Tuning an antibody against Spo0A

The starting design is an antibody Fv that sits across helices and loops of its target, the bacterial sporulation initiation factor Spo0A. All structures and outcomes here are computed, not measured.

Target sequence: MNQFKKILKKIAKKEGIRVEDVYREMQTAIDAGYYNPDPSIQAAWEKIPLACGKPKPEDVIAYCVKQIKI

Starting design: VH: EVQLQQSGAELVKPGASVKLSCKASGYTFTSYDMHWVKQRPGRGLEWIGRIDPDNGNTKYNLKFKSKATLTVDKPSSTAYMQLSSLTSEDSAVYYCARDNVRNPPALDYWGQGTTLTVSS VL: QAVVTQESALTTSPGETVTLTCRSSTGDVAGNYFVNWVQEKPRHLFTGLIGGTSIRLPGVPARFSGSLIGNKAALTITGAQTEDEAIYFCALATLTNYVFGGGTKLTVL

Here is the predicted structure of the unmutated complex.
Amino acid sequence: MNQFKKILKKIAKKEGIRVEDVYREMQTAIDAGYYNPDPSIQAAWEKIPLACGKPKPEDVIAYCVKQIKI
Amino acid sequence: EVQLQQSGAELVKPGASVKLSCKASGYTFTSYDMHWVKQRPGRGLEWIGRIDPDNGNTKYNLKFKSKATLTVDKPSSTAYMQLSSLTSEDSAVYYCARDNVRNPPALDYWGQGTTLTVSS
Amino acid sequence: QAVVTQESALTTSPGETVTLTCRSSTGDVAGNYFVNWVQEKPRHLFTGLIGGTSIRLPGVPARFSGSLIGNKAALTITGAQTEDEAIYFCALATLTNYVFGGGTKLTVL
């Protein structure tokens, strides 16, 4: 969670926008992929652990960080 | 237990606006999109739109884009739909429904409906 | 915009298997839409049954199953029960739209 906030702040500073806007744009991109009925795209989303609800930027970033450390 | 409790029936005049509410309980409100659906006798169900309660982002059926406005209040776990410039065509039962966002998405829990009557 | 077509009414008996269908005017369902099935019982009691063509939602009885038959989506009730008398809607959904069918009134006699 602390690493997630650091990533957001770095992107926000680099892009010259608010952290809140970075988060919203990340969620918009996630929704575009998640609500895609293409079976291959749906299969890719099944690999991401979710506690409840739809994928959030936190879930996606945590998954990506875990994949790098392998 | 997941529950969606909608506001009571409304009787309004043409040209007015109305704001319908949908209070969610029994789950994390900001983790699931909320949808609104219109039902008229003999006309079936029409999807109005959806809202992401976490960030306020909306998607609308183009038919309703100038008619309906979706909002949320996070502290009260309540979704709202405002309908403007009411006509008799807006007389219907309106539902909120939660998007089950597990793979794949579907509308799993529905509110009890709010009857709107637009009468001169 | 697609038109989603369902049988207007079907009659079955307790213990029988019945299949409701759902088709799009614009072509194949598979790969182009999420398919949702919803049950309406009296006094506006709506309950989600099936998402993603074949995924039974939590708490839905095992007698309900979703599938594809040809270019249509199907809801099958294996061993229908009297409490299954209801109106069944399908919906074809994308990121930006949900299109409901006209609903099928199922009578169980």

Antibody residues carry H: for the heavy chain or L: for the light chain, and unprefixed residues belong to the target. Numbering runs sequentially along each chain.

H:Asp33 and H:Asp52 form salt bridges with Lys54, while H:Asp54 pairs with Lys56. Tyr35 is surrounded by H:Asp33, H:Pro105, L:Phe34 and L:Leu95, and the third heavy-chain loop reaches Tyr34 and Glu46. Each mutant is made from and compared with the current lead, initially this design.

What does swapping H:asparagine 57 to aspartate do to binding? Predicted binding becomes much weaker. The asparagine rests against Arg24 and hydrogen-bonds to Thr28, but the mutant has no reliable pose. Aspartate might seem to suit a nearby arginine, yet it cannot donate a hydrogen bond, which may matter more.

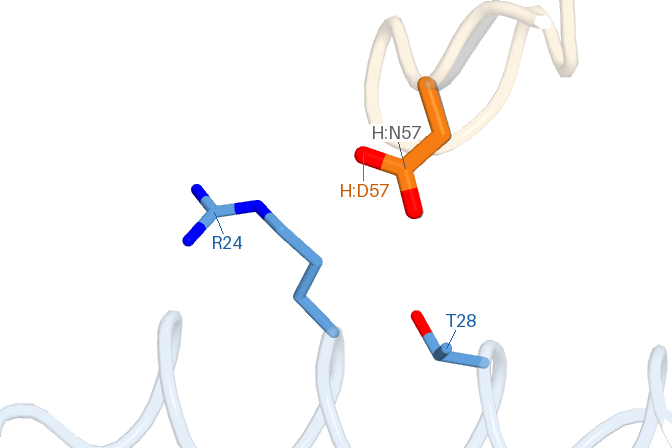
H:asparagine 57 to aspartate, overlaid on the lead's pose, with the old side chain gray, the new one orange, and target residues Arg24 and Thr28 blue. Here and below, any dashes link polar atoms that lie close in one sampled model; the description keeps to bonds found in a majority of the models.

What is the verdict on H:serine 31 to glutamate, H:asparagine 103 to arginine and L:tyrosine 33 to leucine? Very unfavourable; predicted binding drops sharply. In the lead, H:Ser31 meets Cys52 and the Lys54 backbone, H:Asn103 meets Tyr34 and Glu46, and L:Tyr33 grazes Pro37. The mutant cannot be placed with confidence, and no swap can be singled out.

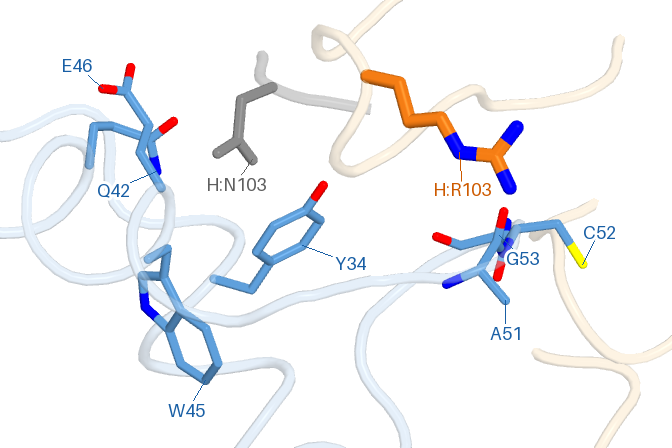
H:asparagine 103 to arginine, overlaid near Tyr34, Trp45 and Glu46.

Should we expect weaker binding from H:tyrosine 32 to leucine, H:aspartate 52 to glutamate and L:phenylalanine 34 to isoleucine? Yes, far weaker binding is predicted, with no dependable pose. One aromatic ring lay against Gly53, and the other against Tyr35, Asn36, Pro37 and Gln42. Losing those flat surfaces could hurt, as could lengthening the acid paired with Lys54.

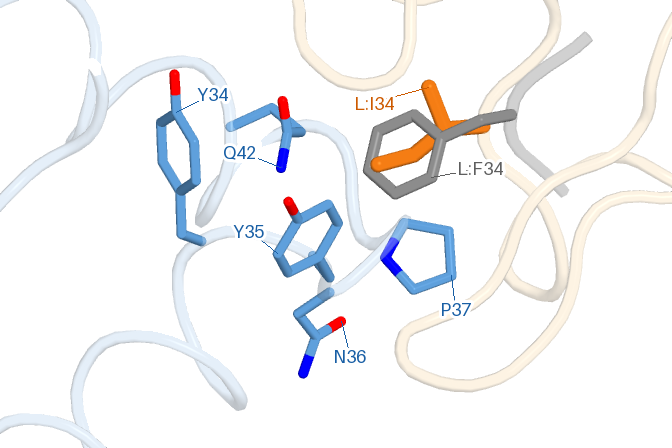
L:phenylalanine 34 to isoleucine beside Tyr35, Asn36, Pro37 and Gln42.

What follows from H:arginine 50 to leucine? Modelled binding becomes weaker. The arginine only brushes Tyr35, and leucine makes no lasting target contact. H:Asn103 also loses its contact with Glu46, so the arginine may help indirectly by keeping neighbouring loops in position.

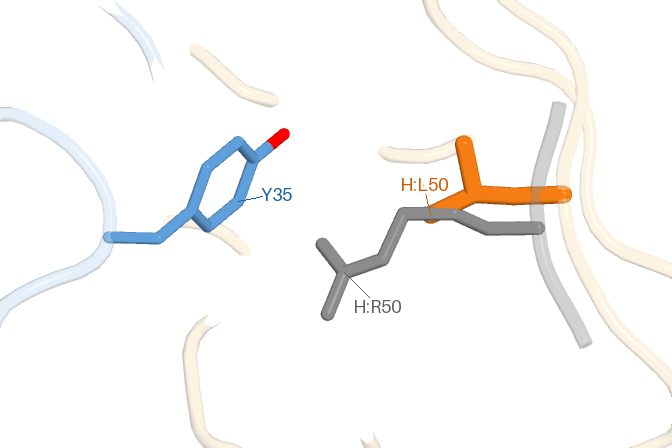
H:arginine 50 to leucine near Tyr35.

How should we judge H:threonine 30 to tryptophan, H:asparagine 57 to aspartate and L:glycine 31 to glutamate? Unfavourably; computed binding falls steeply, and the pose is uncertain. In the lead, the H:Thr30 backbone hydrogen-bonds to Lys56, and L:Gly31 skims Pro37, Asp38 and Pro39. The aspartate swap was very damaging alone, so this says little about its companions.

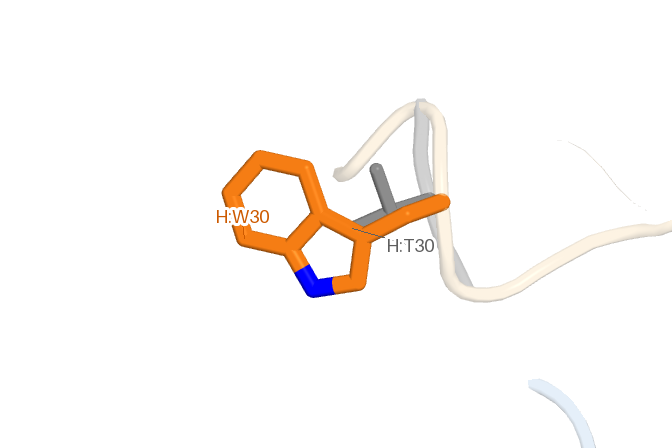
H:threonine 30 to tryptophan, overlaid on the lead's pose, with no target residue close enough to draw.

Would H:tyrosine 32 to threonine, H:asparagine 103 to aspartate and L:phenylalanine 34 to lysine weaken binding? Yes, a large loss is predicted, and no trustworthy pose emerges. In the old arrangement, threonine would cover less of Gly53, aspartate would face the like-charged Glu46, and lysine would bring charge to the uncharged patch around Pro37. Any of these could contribute.

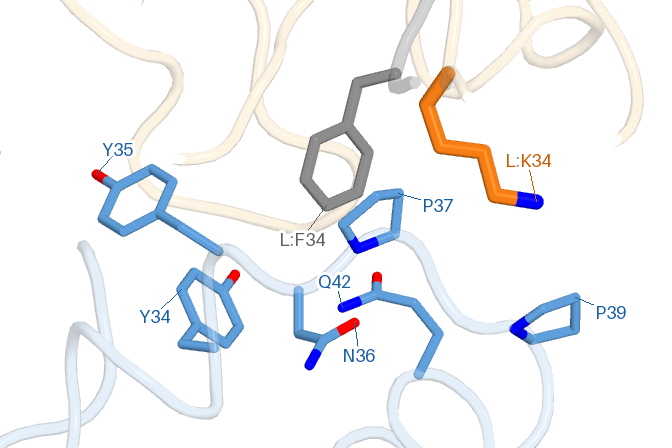
L:phenylalanine 34 to lysine, overlaid near Tyr35, Pro37 and Gln42.

What happens with H:aspartate 52 to glutamate, L:asparagine 32 to serine and L:phenylalanine 34 to glycine? Predicted binding becomes much weaker, with no settled placement. L:Asn32 has only a glancing contact with Pro37. Removing the ring beside Tyr35 or altering the reach to Lys54 seems likelier to matter, though neither is isolated.

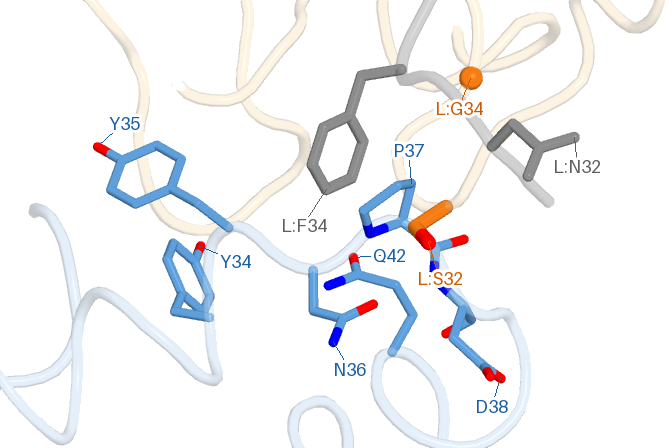
L:phenylalanine 34 to glycine and L:asparagine 32 to serine, overlaid near Tyr35, Asn36 and Pro37.

What verdict goes to H:aspartate 33 to lysine, H:aspartate 54 to phenylalanine and L:leucine 95 to phenylalanine? Strongly unfavourable; modelled binding plunges. The swaps remove acidic partners of Lys54 and Lys56, put a positive charge beside Lys54, and add bulk against Asp31, Ala32 and Tyr35. Spoiled charge pairing is plausible, but there is no reliable pose to confirm it.

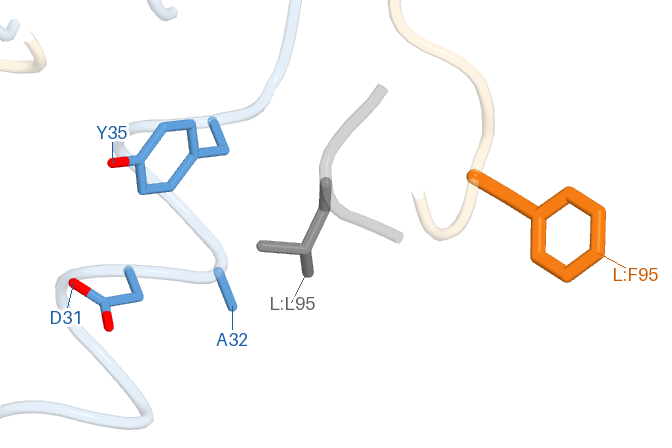
L:leucine 95 to phenylalanine, overlaid near Asp31, Ala32 and Tyr35.

Should binding suffer with H:valine 101 to phenylalanine, L:asparagine 32 to tryptophan and L:phenylalanine 34 to leucine? Yes, it is predicted to suffer badly, and the pose is unresolved. H:Val101 nestles against Gly53 and Lys54 while its backbone hydrogen-bonds to Tyr34. Large rings there and beside Pro37 may crowd the interface, while leucine offers Tyr35 less surface.

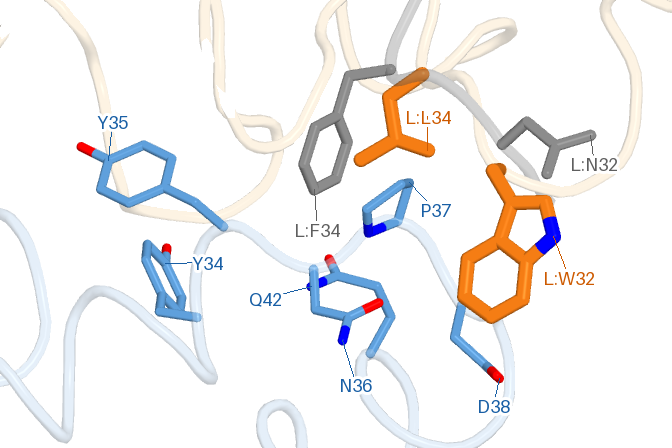
L:phenylalanine 34 to leucine and L:asparagine 32 to tryptophan, overlaid near Tyr35, Pro37 and Asp38.

What is the effect of H:threonine 30 to alanine, L:phenylalanine 34 to leucine and L:leucine 95 to valine? Computed binding becomes weaker. Alanine keeps the backbone hydrogen bond to Lys56, but L:Leu34 misses Asn36, and L:Val95 trades Asp31 for Asn36. H:Pro104 gains contact with Tyr34 and Tyr35, while H:Pro105 leaves Tyr35 and H:Asn103 leaves Glu46. The smaller side chains may let the interface shift into a poorer fit.

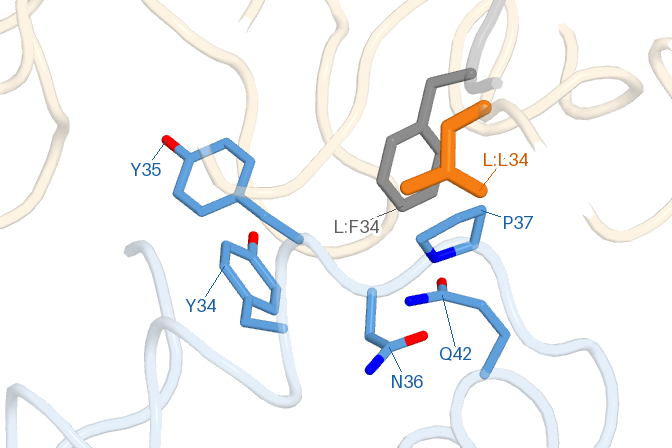
L:phenylalanine 34 to leucine beside Tyr35, Asn36, Pro37 and Gln42.

How does H:asparagine 103 to methionine rate? Very poorly; predicted binding falls a long way, with no convincing pose. Methionine gives up the amide that hydrogen-bonds to Tyr34 and puts a greasy group near Glu46. This suggests the site prefers a polar partner.

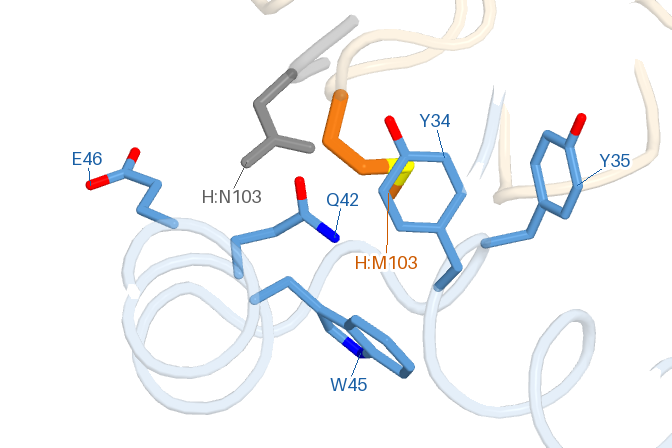
H:asparagine 103 to methionine, overlaid near Tyr34, Trp45 and Glu46.

Should we expect weaker binding from H:serine 31 to glycine, H:asparagine 103 to arginine and H:aspartate 108 to glutamate? No, better binding is predicted, and this mutant becomes the current lead. Arginine gives up the Tyr34 hydrogen bond but lies against Trp45 and forms a salt bridge with Glu46. Glycine keeps the backbone bond to Lys54, H:Thr28 takes over contact with Cys52, and H:Glu108 makes no persistent target contact.

The salt bridge is an appealing explanation, but it is not isolated. The same arginine appeared in a much poorer mutant alongside H:Glu31 and L:Leu33, so its company appears to matter.

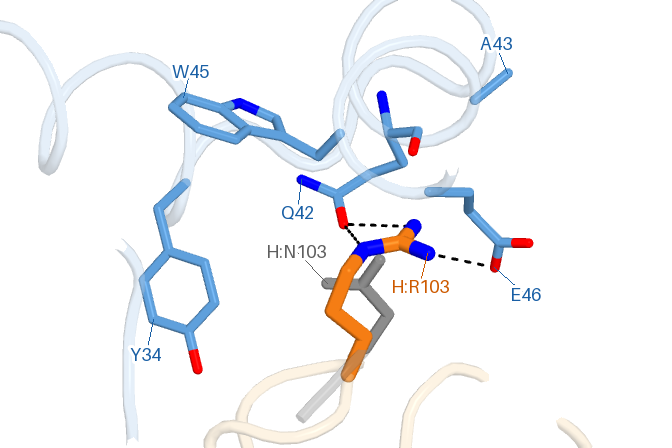
H:asparagine 103 to arginine beside Tyr34, Trp45 and Glu46.

What does H:aspartate 99 to glutamate do? Predicted binding becomes stronger, and the swap joins the current lead. The longer acid keeps a hydrogen bond to Tyr35 and now also presses against it. Nearby, H:Arg102 gains hydrogen bonds to the backbones of Trp45 and Ile48 and touches Leu50. One extra methylene seems to seat the whole loop better.

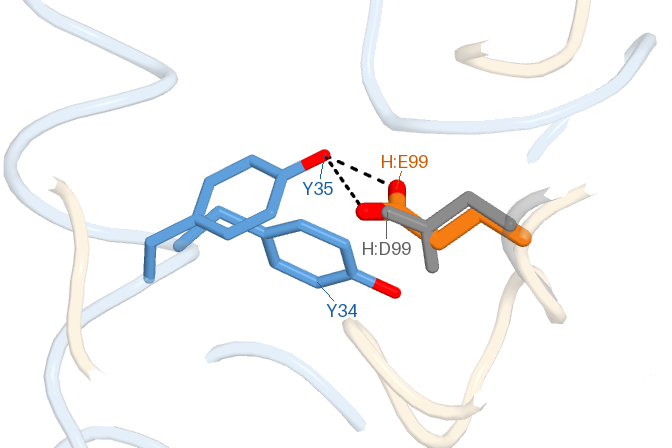
H:aspartate 99 to glutamate beside Tyr34 and Tyr35.

What is the verdict on H:aspartate 52 to glutamate, H:arginine 103 to glycine and L:glycine 31 to leucine? Very unfavourable; modelled binding drops sharply. The antibody adopts a different pose, with H:Glu52 grazing Met1, the H:Gly103 backbone bonding to Asn2, and L:Leu31 against Arg24. The salt bridges from the swapped positions to Lys54 and Glu46 are gone, though which swap drives the move is unclear.

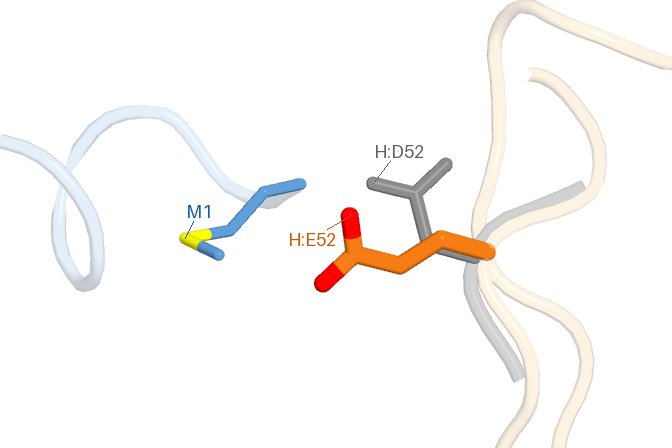
H:aspartate 52 to glutamate near Met1, with the old binder overlaid on the new pose.

Would H:proline 105 to tyrosine bind less well than the current lead? No, comparable binding is predicted, and the lead stays unchanged. Either residue rests against Tyr35. L:Leu95 gains a backbone hydrogen bond with Tyr35 but loses Asp31, and H:Arg50 comes close to the like-charged Lys54. The gains and losses may cancel.

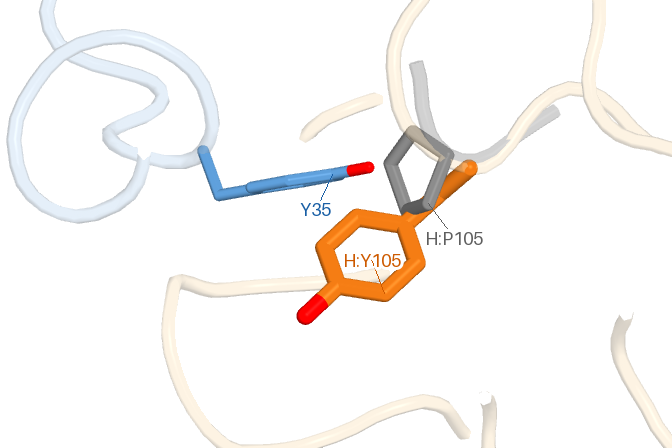
H:proline 105 to tyrosine beside Tyr35.

What comes of L:glycine 31 to aspartate? Computed binding becomes far weaker, and the antibody finds no clear placement. Glycine only skims Pro37, Asp38 and Pro39, but light contact need not mean spare room. Aspartate might crowd the prolines, repel Asp38 or disturb a backbone shape that needs glycine.

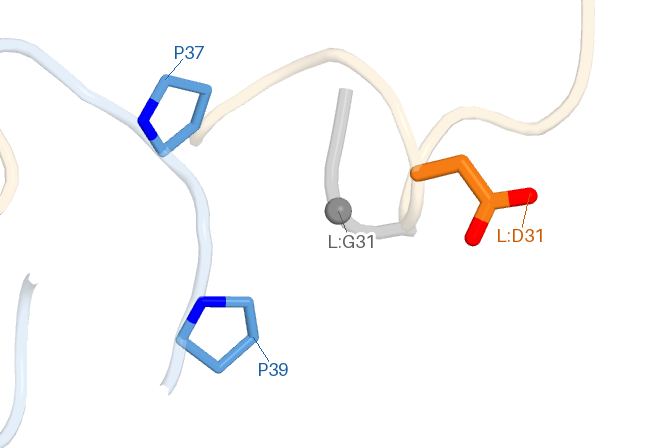
L:glycine 31 to aspartate, overlaid near Pro37 and Pro39.

How should we judge H:arginine 103 to lysine, H:proline 105 to tyrosine and L:tyrosine 98 to glutamate? Favourably; predicted binding goes up, and all three enter the current lead. Lysine preserves the Glu46 salt bridge, H:Tyr105 lies against Tyr35, and neither L:Tyr98 nor L:Glu98 steadily touches the target. Again, H:Arg50 nears Lys54 and L:Leu95 loses Asp31. These contacts do not explain the gain. H:Tyr105 was neutral alone, which points to the other swaps or to the combination.

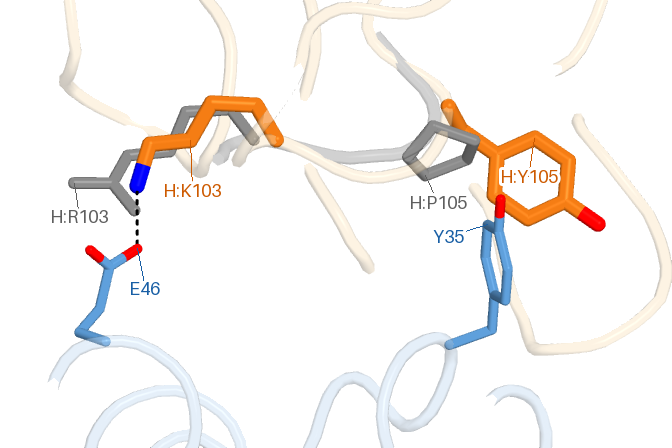
H:arginine 103 to lysine and H:proline 105 to tyrosine, with Tyr35 and Glu46.

That mutant is the best design overall, with a confidently modelled interface and far better predicted binding than the start. Its changed residues are H:Gly31, H:Glu99, H:Lys103, H:Tyr105, H:Glu108 and L:Glu98.

Final design: VH: EVQLQQSGAELVKPGASVKLSCKASGYTFTGYDMHWVKQRPGRGLEWIGRIDPDNGNTKYNLKFKSKATLTVDKPSSTAYMQLSSLTSEDSAVYYCARENVRKPYALEYWGQGTTLTVSS VL: QAVVTQESALTTSPGETVTLTCRSSTGDVAGNYFVNWVQEKPRHLFTGLIGGTSIRLPGVPARFSGSLIGNKAALTITGAQTEDEAIYFCALATLTNEVFGGGTKLTVL

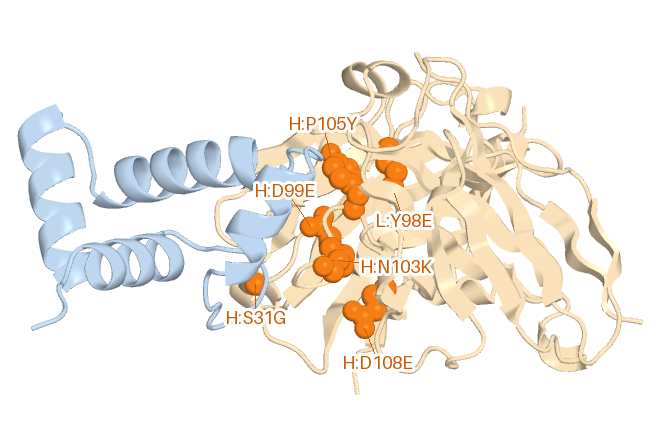
The final complex, with the target pale blue, the binder pale orange, and side chains that differ from the start as orange spheres.

The predictions favour a binder that encloses Tyr35 and matches the charges around it. At Tyr35, that means hydrogen bonds from H:Asp33 and H:Glu99, where glutamate outdoes aspartate, and packing from H:Arg50, H:Pro104, L:Leu95 and either H:Tyr105 or H:Pro105. The aromatic L:Phe34 extends that cover to Asn36, Pro37 and Gln42. Every mutant replacing it fared worse, though each carried other swaps.

For the charges, they favour the acids H:Asp33, H:Asp52 and H:Asp54 facing Lys54 and Lys56, and a long basic side chain, H:Lys103 or H:Arg103, facing Glu46. H:Arg102 holds the target's backbone at Trp45 and Ile48, while the compact H:Thr30, H:Gly31 and H:Val101 bond through their own backbones.

The clearest things to avoid come from single swaps that lowered predicted binding: aspartate in place of H:Asn57 or L:Gly31, leucine in place of H:Arg50, and methionine opposite Glu46. Combined swaps also argue, less firmly, against lengthening H:Asp52, shrinking H:Tyr32 or enlarging H:Val101.